The starting design is a 63-residue minibinder against a serine/threonine protein kinase from Mycobacterium colombiense, of which the sequence here may be a single domain.

Target: MQGALRYYATMMMETNNPRTPTEAGQAVVAYRDAAAAQAQLEKIQAIWHQCANSAMTLLPAPDKKGNVAVALTVMAPVDAGGGISTIEVIAQQLSPRLGTYRAIAAKNNVLVDVMILMAETRGRGPQSALDITNFILNKIPG

Starting design: LKFIVEDENGIKKDGREVLEELVEEIEEVEEKLDDDDDDDEYKLYIYIMLVLKYLWFYQIFFV

A model of the two together, with the target as the first chain:
């Protein structure tokens, strides 16, 4: 993280369905100035666009017995309005599938990065990520 | 630079500690996946969740 001065992150787990727990992560990263935060946002957005509509396989370490590759589908990033970009990354090997729903934005000298891990639903993952991101952005001056 | 991660109990951890703990949890679950006695999708769900959580923290700290 170039130019970052401070990181603060939280993770929360929800186990309403103990077979498919949900996690939410929230990170705020403070930079020296707004230009640095904006530059990091644009760097991440560019990476997301480069990987859009692709399939990825995360390979396990070759010396482990429990070698399980993780197959991912990376969706196209979405401009969700309000300066927020979102993306969905879906793990393919499960029924129901496990989704990663991220939202990023910059305001003032702060980058906000929210991640929701949940079993795939009819769009609740993206909405949850947006709701949390907007909540955090409303607390940042400017 | 300070890397502060706060868990759900309000306990503050260094971001490096969080990544190390995640690696240990991932390795522990990997060993259970190798065991064919009582495989279910729950173990795989937890494994993939931990891997994706690790990647999110890694990206925050190193990208």
């Amino acid at each position: 993280m170039q130019g970052a001065l401070r990181y603060y992150a939280t993770m929360m787990m929800e186990t309403n369905n103990p077979r498919t727990p949900t996690e939410a992560g929230q990170a705020v990263v403070a930079y020296r100035d707004a230009a640095a935060a904006q530059a990091q946002l644009e760097k991440i957005q560019a990476i997301w666009h480069q990987c859009a509509n692709s399939a990825m396989t995360l390979l396990p370490a070759p010396d482990k017995k429990g070698n399980v590759a993780v197959a991912l589908t990376v969706m196209a990033p979405v401009d969700a309005g309000g300066g927020i970009s979102t993306i969905e990354v879906i793990a393919q090997q499960l029924s129901p599938r496990l989704g990663t729903y991220r939202a990023i934005a910059a305001k003032n000298n702060v980058l906000v990065d929210v991640m929701i891990l949940m079993a795939e639903t009819r769009g609740r993952g993206p909405q949850s990520a947006l709701d949390i991101t907007n909540f955090i952005l409303n607390k940042i001056p400017g | 630079l300070k890397f502060i991660v706060e868990d759900e109990n309000g306990i503050k951890k260094d971001g490096r500690e969080v990544l190390e703990e995640l690696v240990e949890e991932i390795e522990e679950v990997e060993e259970k996946l190798d065991d064919d006695d009582d495989d279910d999708e729950y173990k795989l769900y937890i494994y993939i969740m931990l891997v994706l959580k690790y990647l999110w923290f890694y990206q925050i700290f190193f990208v």

The binder's N-terminal strand pairs, backbone to backbone, with the target strand carrying Y7 and A9. Its second helix lies across the target's sheet, where binder I48, M49 and L52 meet a hydrophobic patch around target L98. Farther along, binder W56 packs among target M11, A27 and M115 and hydrogen-bonds to D113. All structures and outcomes here come from prediction, not experiment.

## Variant 1: F3R

F3R, in the binder's strand, is computed to be favorable. Arginine lies against target Y7 as phenylalanine did, and the backbone of binder F61 gains a hydrogen bond to that tyrosine. A long side chain with a charged tip may suit this site by covering the ring while remaining hydrated. F3R is carried forward.

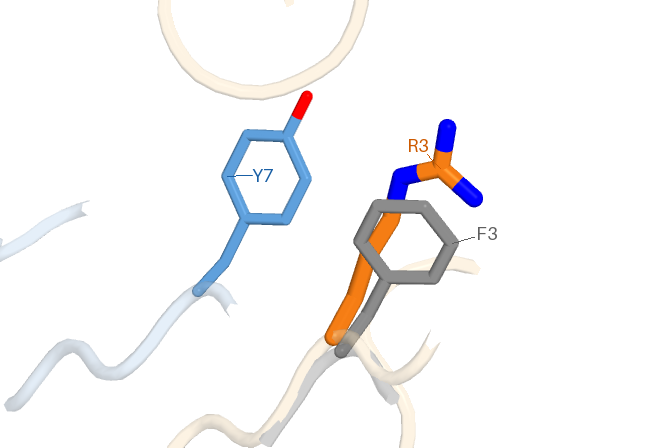
F3R beside target Y7, with the old side chain in gray, the new one in orange and the target in blue. Only one of the repeated predictions is pictured each time, with dashes for its possible hydrogen bonds; the text goes by what most predictions agree on, which may be fewer bonds.

## Variant 2: E8L and M49L

Combining E8L, in the loop after the strand, with M49L, in the second helix, gives a predicted loss and is not kept. Binder L49 still reaches target E23 and L117 but gives up P21, T22 and L98, perhaps because leucine is shorter and branched. Binder position 8 drifts from target M11–M13 toward Y7–A9, and binder K2 loses its backbone bond to target Y7. Either substitution could be responsible.

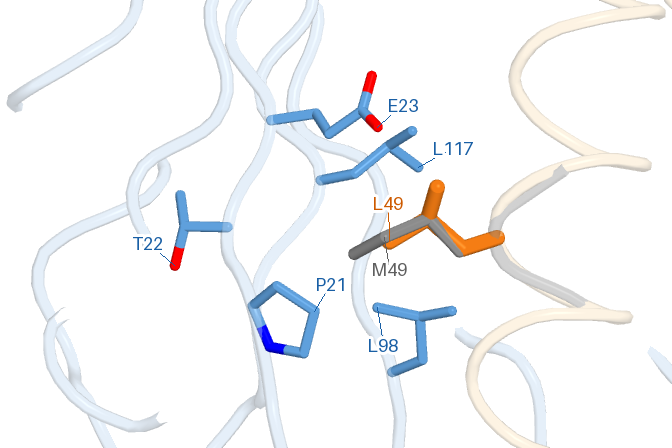
M49L with target P21, T22, E23, L98 and L117.

## Variant 3: V63N

V63N, at the C-terminus, is predicted to be tolerated, with no real change in rank. The valine's backbone hydrogen-bonds to target Q2, Q40 and K43, whereas asparagine only grazes that region. These bonds at the chain's end may therefore contribute little. Valine stays.

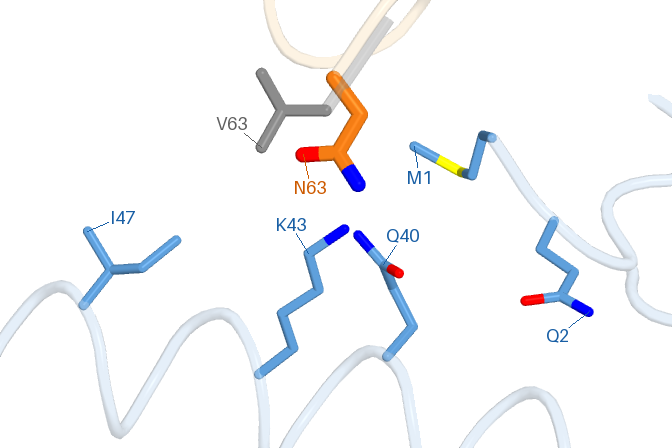
V63N with target M1, Q2, Q40, K43 and I47.

## Variant 4: D7R

With D7R in the strand, the design ranks lower and is set aside. Neither side chain does more than brush the target near M11, but binder L1 leaves target L5 and Y7, and binder K2 loses its backbone pairing. The cost appears to be indirect, through the seating of the N-terminus.

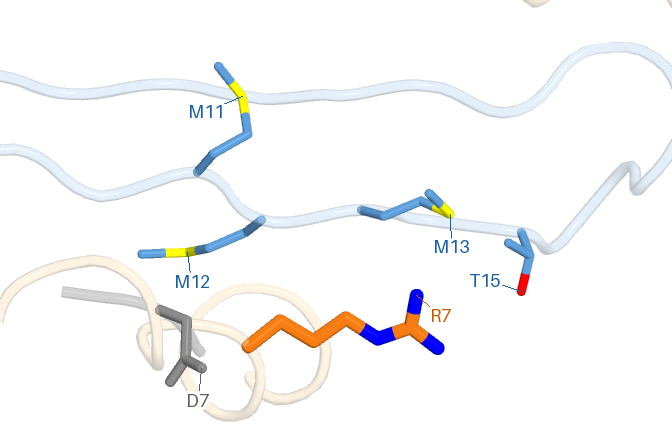
D7R near target M11, M12, M13 and T15, with the old binder laid onto the new pose.

## Variant 5: V5A, E6P, W56Y and F62V

V5A and E6P in the strand, with W56Y and F62V in the second helix, are predicted to be severely damaging, and all are dropped. Proline has no amide hydrogen to donate, and binder position 6 loses its hydrogen bonds to target A9 and Y8. Binder A5 scarcely reaches target A9. Binder Y56 still hydrogen-bonds to the target but no longer covers its M11 or Q26. Disrupted strand pairing is a plausible cause, though no substitution is isolated.

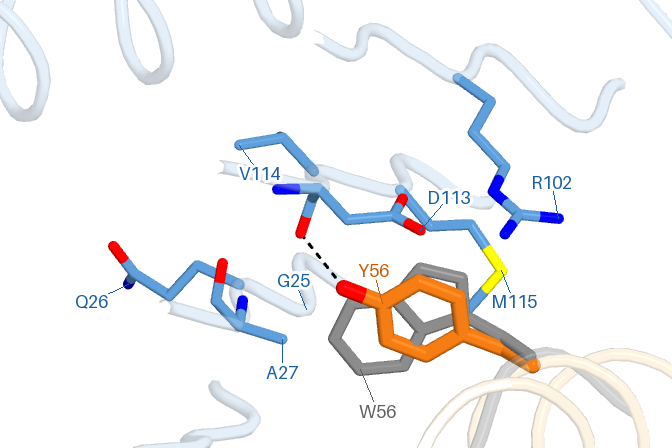
W56Y with target G25, Q26, A27, R102, D113 and M115.

## Variant 6: I4N, I46A and F62Q

The modelled interaction gets weaker with I4N in the strand and I46A and F62Q in the second helix. Binder I4 pairs with target Y7 and A9 and rests on Y8, while N4 holds no lasting contact. Binder A46 loses target P21. A new backbone bond from binder Q62 to target M1 apparently cannot compensate, and the set is discarded.

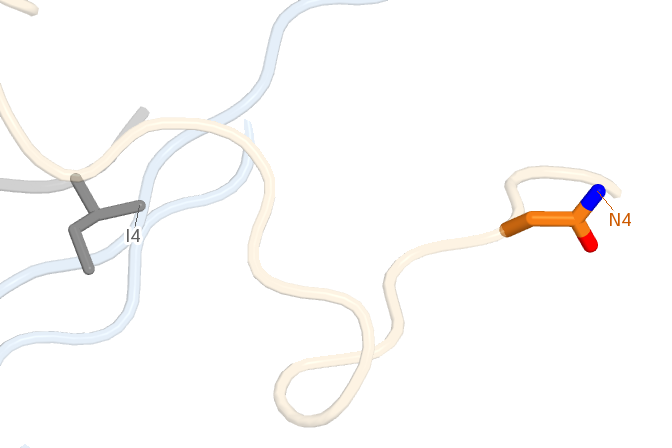
I4N, with the old binder laid onto the new pose.

## Variant 7: E8F

E8F alone is computed to be unfavorable. The glutamate sits loosely by target M11–M13, whereas phenylalanine ends up near Y8 and A9. The pose shifts, and binder L1 and K2 lose their hold on target Y7. The resemblance to the E8L variant suggests that a hydrophobic residue in this loop encourages a different strand alignment. E8 is retained.

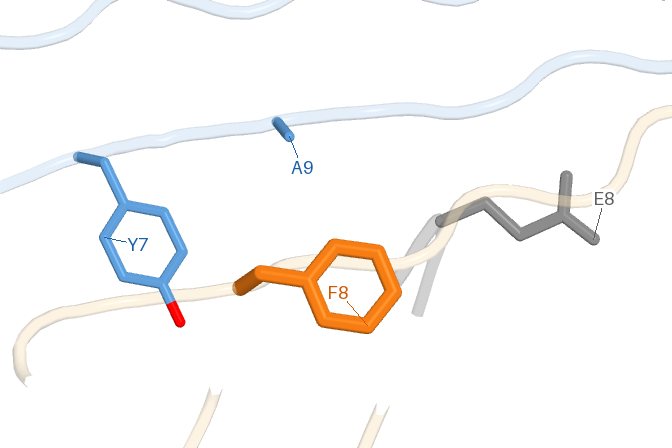
E8F near target Y7 and A9, with the old binder laid onto the new pose.

## Variant 8: L1V and D34E

L1V at the N-terminus and D34E in the first helix bring a predicted gain. Binder V1 keeps target Y7 but releases L5, and binder E34, like the aspartate, only skims target K65. Elsewhere, binder E8 now packs against target M12. These small changes do not clearly explain the gain. Both substitutions join F3R in the best design so far.

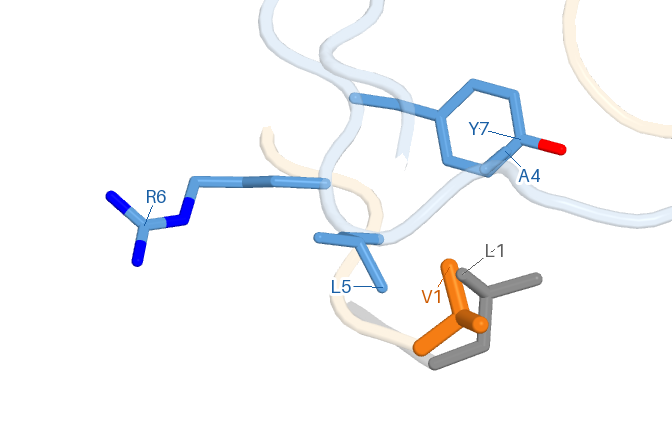
L1V with target A4, L5, R6 and Y7.

## Variant 9: V5S, E8Q and E41D

A large predicted loss follows from V5S in the strand, E8Q in the loop and E41D in the second helix. Binder S5 gives up target A9, and binder Q8 keeps neither the packing on target M12 nor the hydrogen bond to the M13 backbone. Binder K2 and I4 also unpair from target Y7, while position 41 stays peripheral. Serine's lower preference for strands and the missing charge at position 8 could both contribute. None is kept.

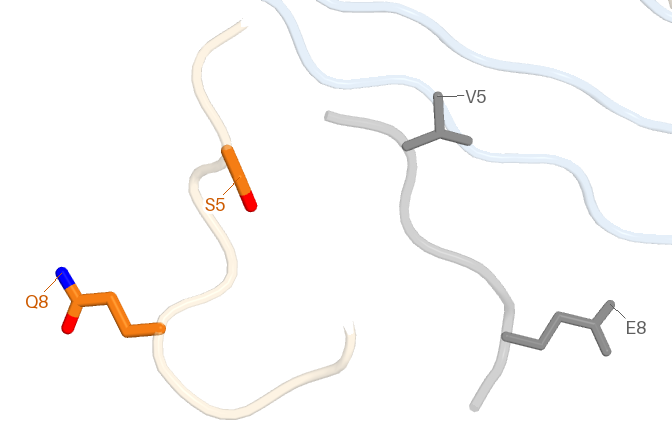
E8Q and V5S, with the old binder laid onto the new pose.

## Variant 10: K2E, E30K and I60V

K2E near the N-terminus, E30K in the first helix and I60V in the second are together predicted to be advantageous. Binder E2 preserves the backbone bond to target Y7. Binder position 30 trades a salt bridge with target K64 for hydrogen bonds to N67 and the K65 backbone, plus packing on G66. The smaller binder V60 leaves target Y7 but keeps A27 and D113, and binder V51 meets target P60. The credit cannot be divided, and all three are adopted.

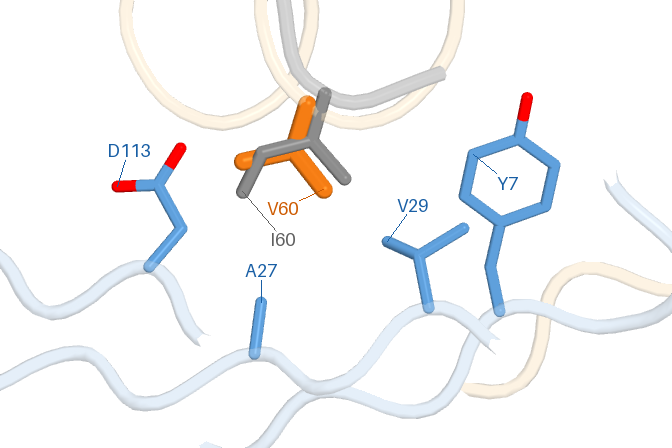
I60V with target Y7, A27, V29 and D113.

## Variant 11: E41Q and F61V

The pair E41Q and F61V, both in the second helix, ranks far lower than the best design so far and is rejected. Binder position 41 remains at the fringe, near target L94. Binder F61 packs against target Y7, which valine hardly reaches, and binder V1 loses that tyrosine too. Poorer cover of its ring may be the cause, although binder V60 now touches it.

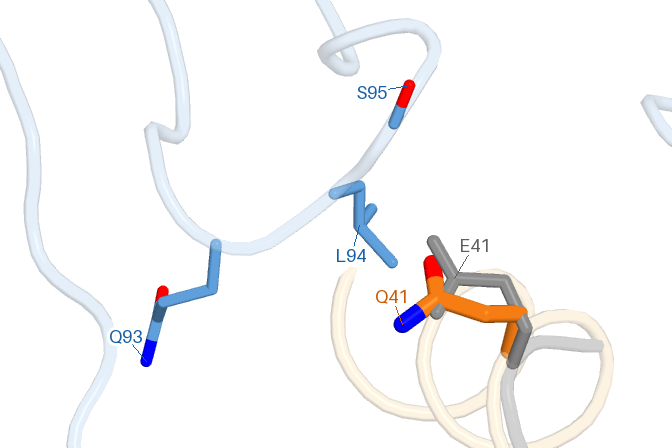
E41Q with target Q93, L94 and S95.

## Variant 12: E8M and Y47S

E8M in the loop with Y47S in the second helix is computed to be highly unfavorable, and neither is kept. Beforehand, binder E8 engages target M12 and M13, and binder Y47 both covers target V68 and hydrogen-bonds to its backbone. The variant cannot be placed reliably on the target, so blaming the loss of these contacts is only conjecture.

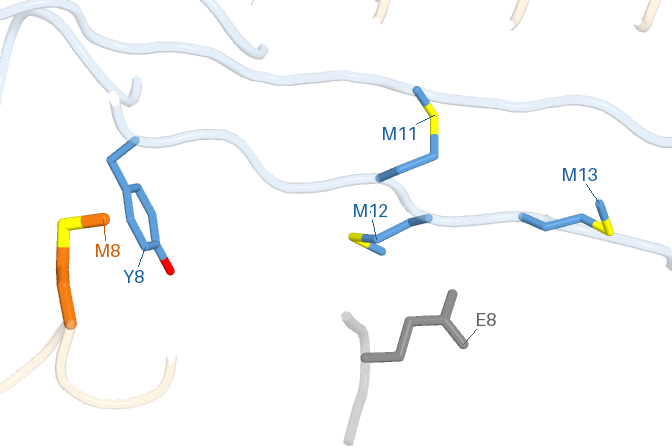
E8M near target Y8, M11, M12 and M13, with the variant laid onto the earlier design's pose.

## Variant 13: L33I

L33I, in the first helix, is predicted to be neutral. Leucine makes only glancing contact with target V68, and isoleucine makes none that persists, so there seems little to lose. L33 remains.

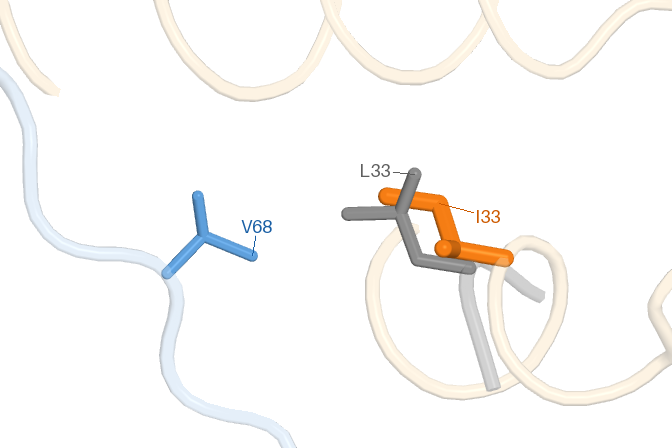
L33I beside target V68.

## Variant 14: E6P and L44V

With E6P in the strand and L44V in the second helix, the modelled interaction gets much weaker. Binder V44 maintains the packing on target L94. Binder P6, however, loses the hydrogen bonds to target Y8 and A9, and binder residues 1–3 lose contacts with target Y7. Both proline variants thus point toward broken strand pairing, though neither tests proline alone. The pair is dropped.

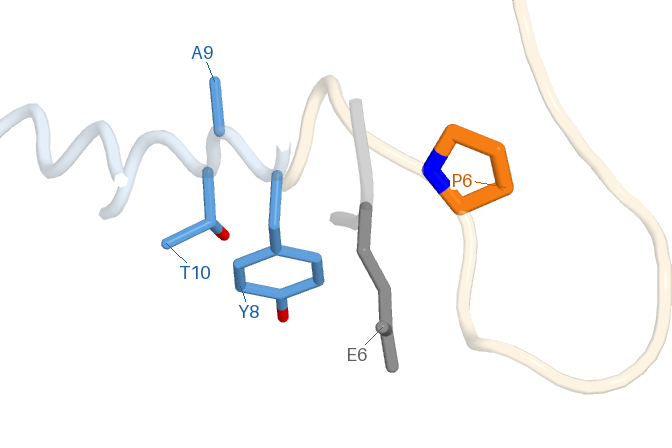
E6P with target Y8, A9 and T10.

## Variant 15: D40L, I48V, L52A and F57L

Changing the second helix by D40L, I48V, L52A and F57L gives a design that ranks higher. Binder L40 packs against target V68, where aspartate had no stable contact. The other side chains shrink: binder V48 keeps target V70, L94 and L98, binder A52 keeps target L117 but loses L72, and binder L57 only brushes target M11. Binder E6 adds a backbone bond to target M11, and binder K30 and L33 settle on target P60, with K30 losing its contacts to target K65 and G66. Smaller side chains may let the binder seat differently, or the added leucine may matter most. All four are kept.

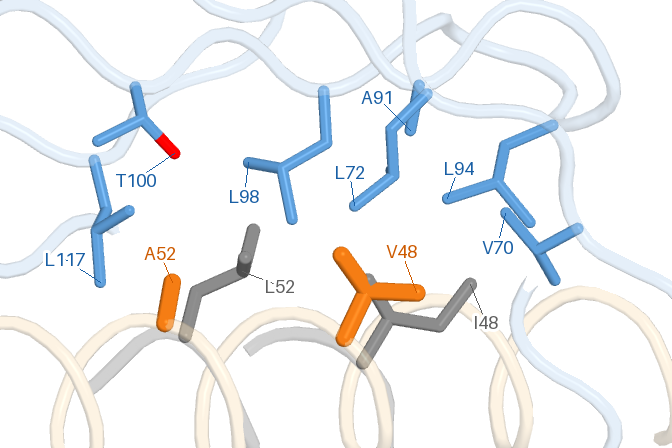
I48V and L52A with target V70, L72, L94, L98 and L117.

## Variant 16: V51F, Q59N and F61A

V51F, Q59N and F61A, all in the second helix, produce a large predicted loss and are not adopted. Binder F51 gains packing on target L58, but the shorter binder N59 loses the hydrogen bond to target R102. Binder A61 still touches target Y7, with much less surface to offer. Binder V1 also leaves that tyrosine, and binder V63 loses its bonds to target Q40 and K43. Any of the substitutions could contribute.

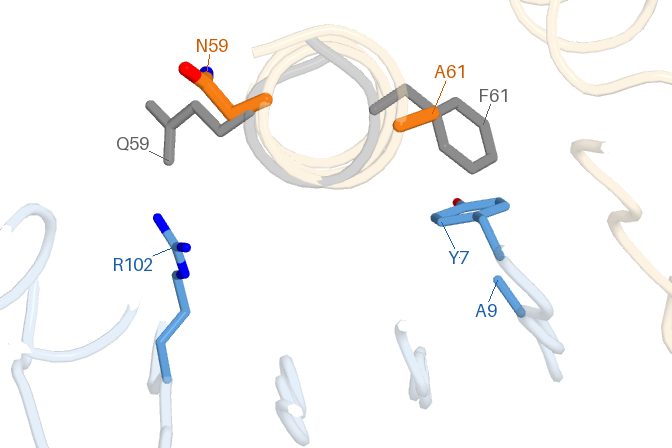
F61A and Q59N with target Y7, A9 and R102.

## The resulting design and what the target favors

The best design overall is variant 15, which carries L1V, K2E, F3R, E30K, D34E, D40L, I48V, L52A, F57L and I60V. It ranks far above the start, and its interface is predicted with confidence.

Final design: VERIVEDENGIKKDGREVLEELVEEIEEVKEKLEDDDDDLEYKLYIYVMLVAKYLWLYQVFFV

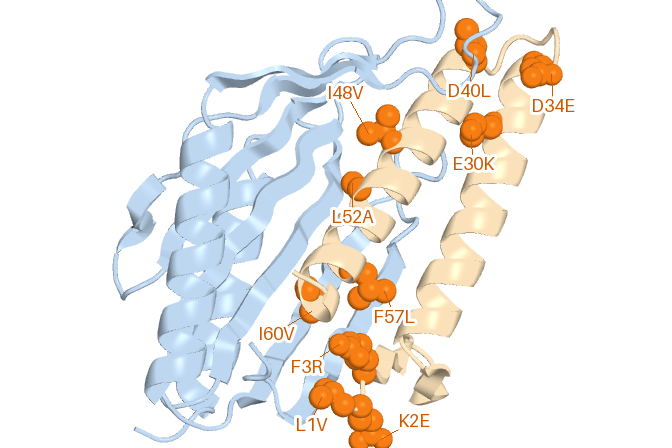
The final complex, with the target in pale blue, the binder in pale orange and side chains that differ from the start as orange spheres.

The predictions favor a binder strand whose positions 2, 4 and 6 pair with the backbone of target Y7, A9 and M11, with isoleucine at 4 and glutamate at 6 lying on target Y8. Arginine is preferred to phenylalanine at binder position 3, and every variant replacing binder E8 ranks lower.

Along the second helix, the favored design covers the target's hydrophobic surface with L40, L44, Y45, Y47, V48 and M49, and accommodates smaller aliphatic residues at 48, 52, 57 and 60. It keeps a large aromatic, W56, bonded to target D113, and another, F61, against target Y7. Binder K53 and Q59 supply polar partners for target E23 and R102.

The predictions argue against arginine at binder position 7 and phenylalanine at 8. Less certainly, because the evidence comes from combined substitutions, they disfavor proline at 6, small polar residues at 4 and 5, and shorter side chains at 46, 47, 49, 56, 59 and 61.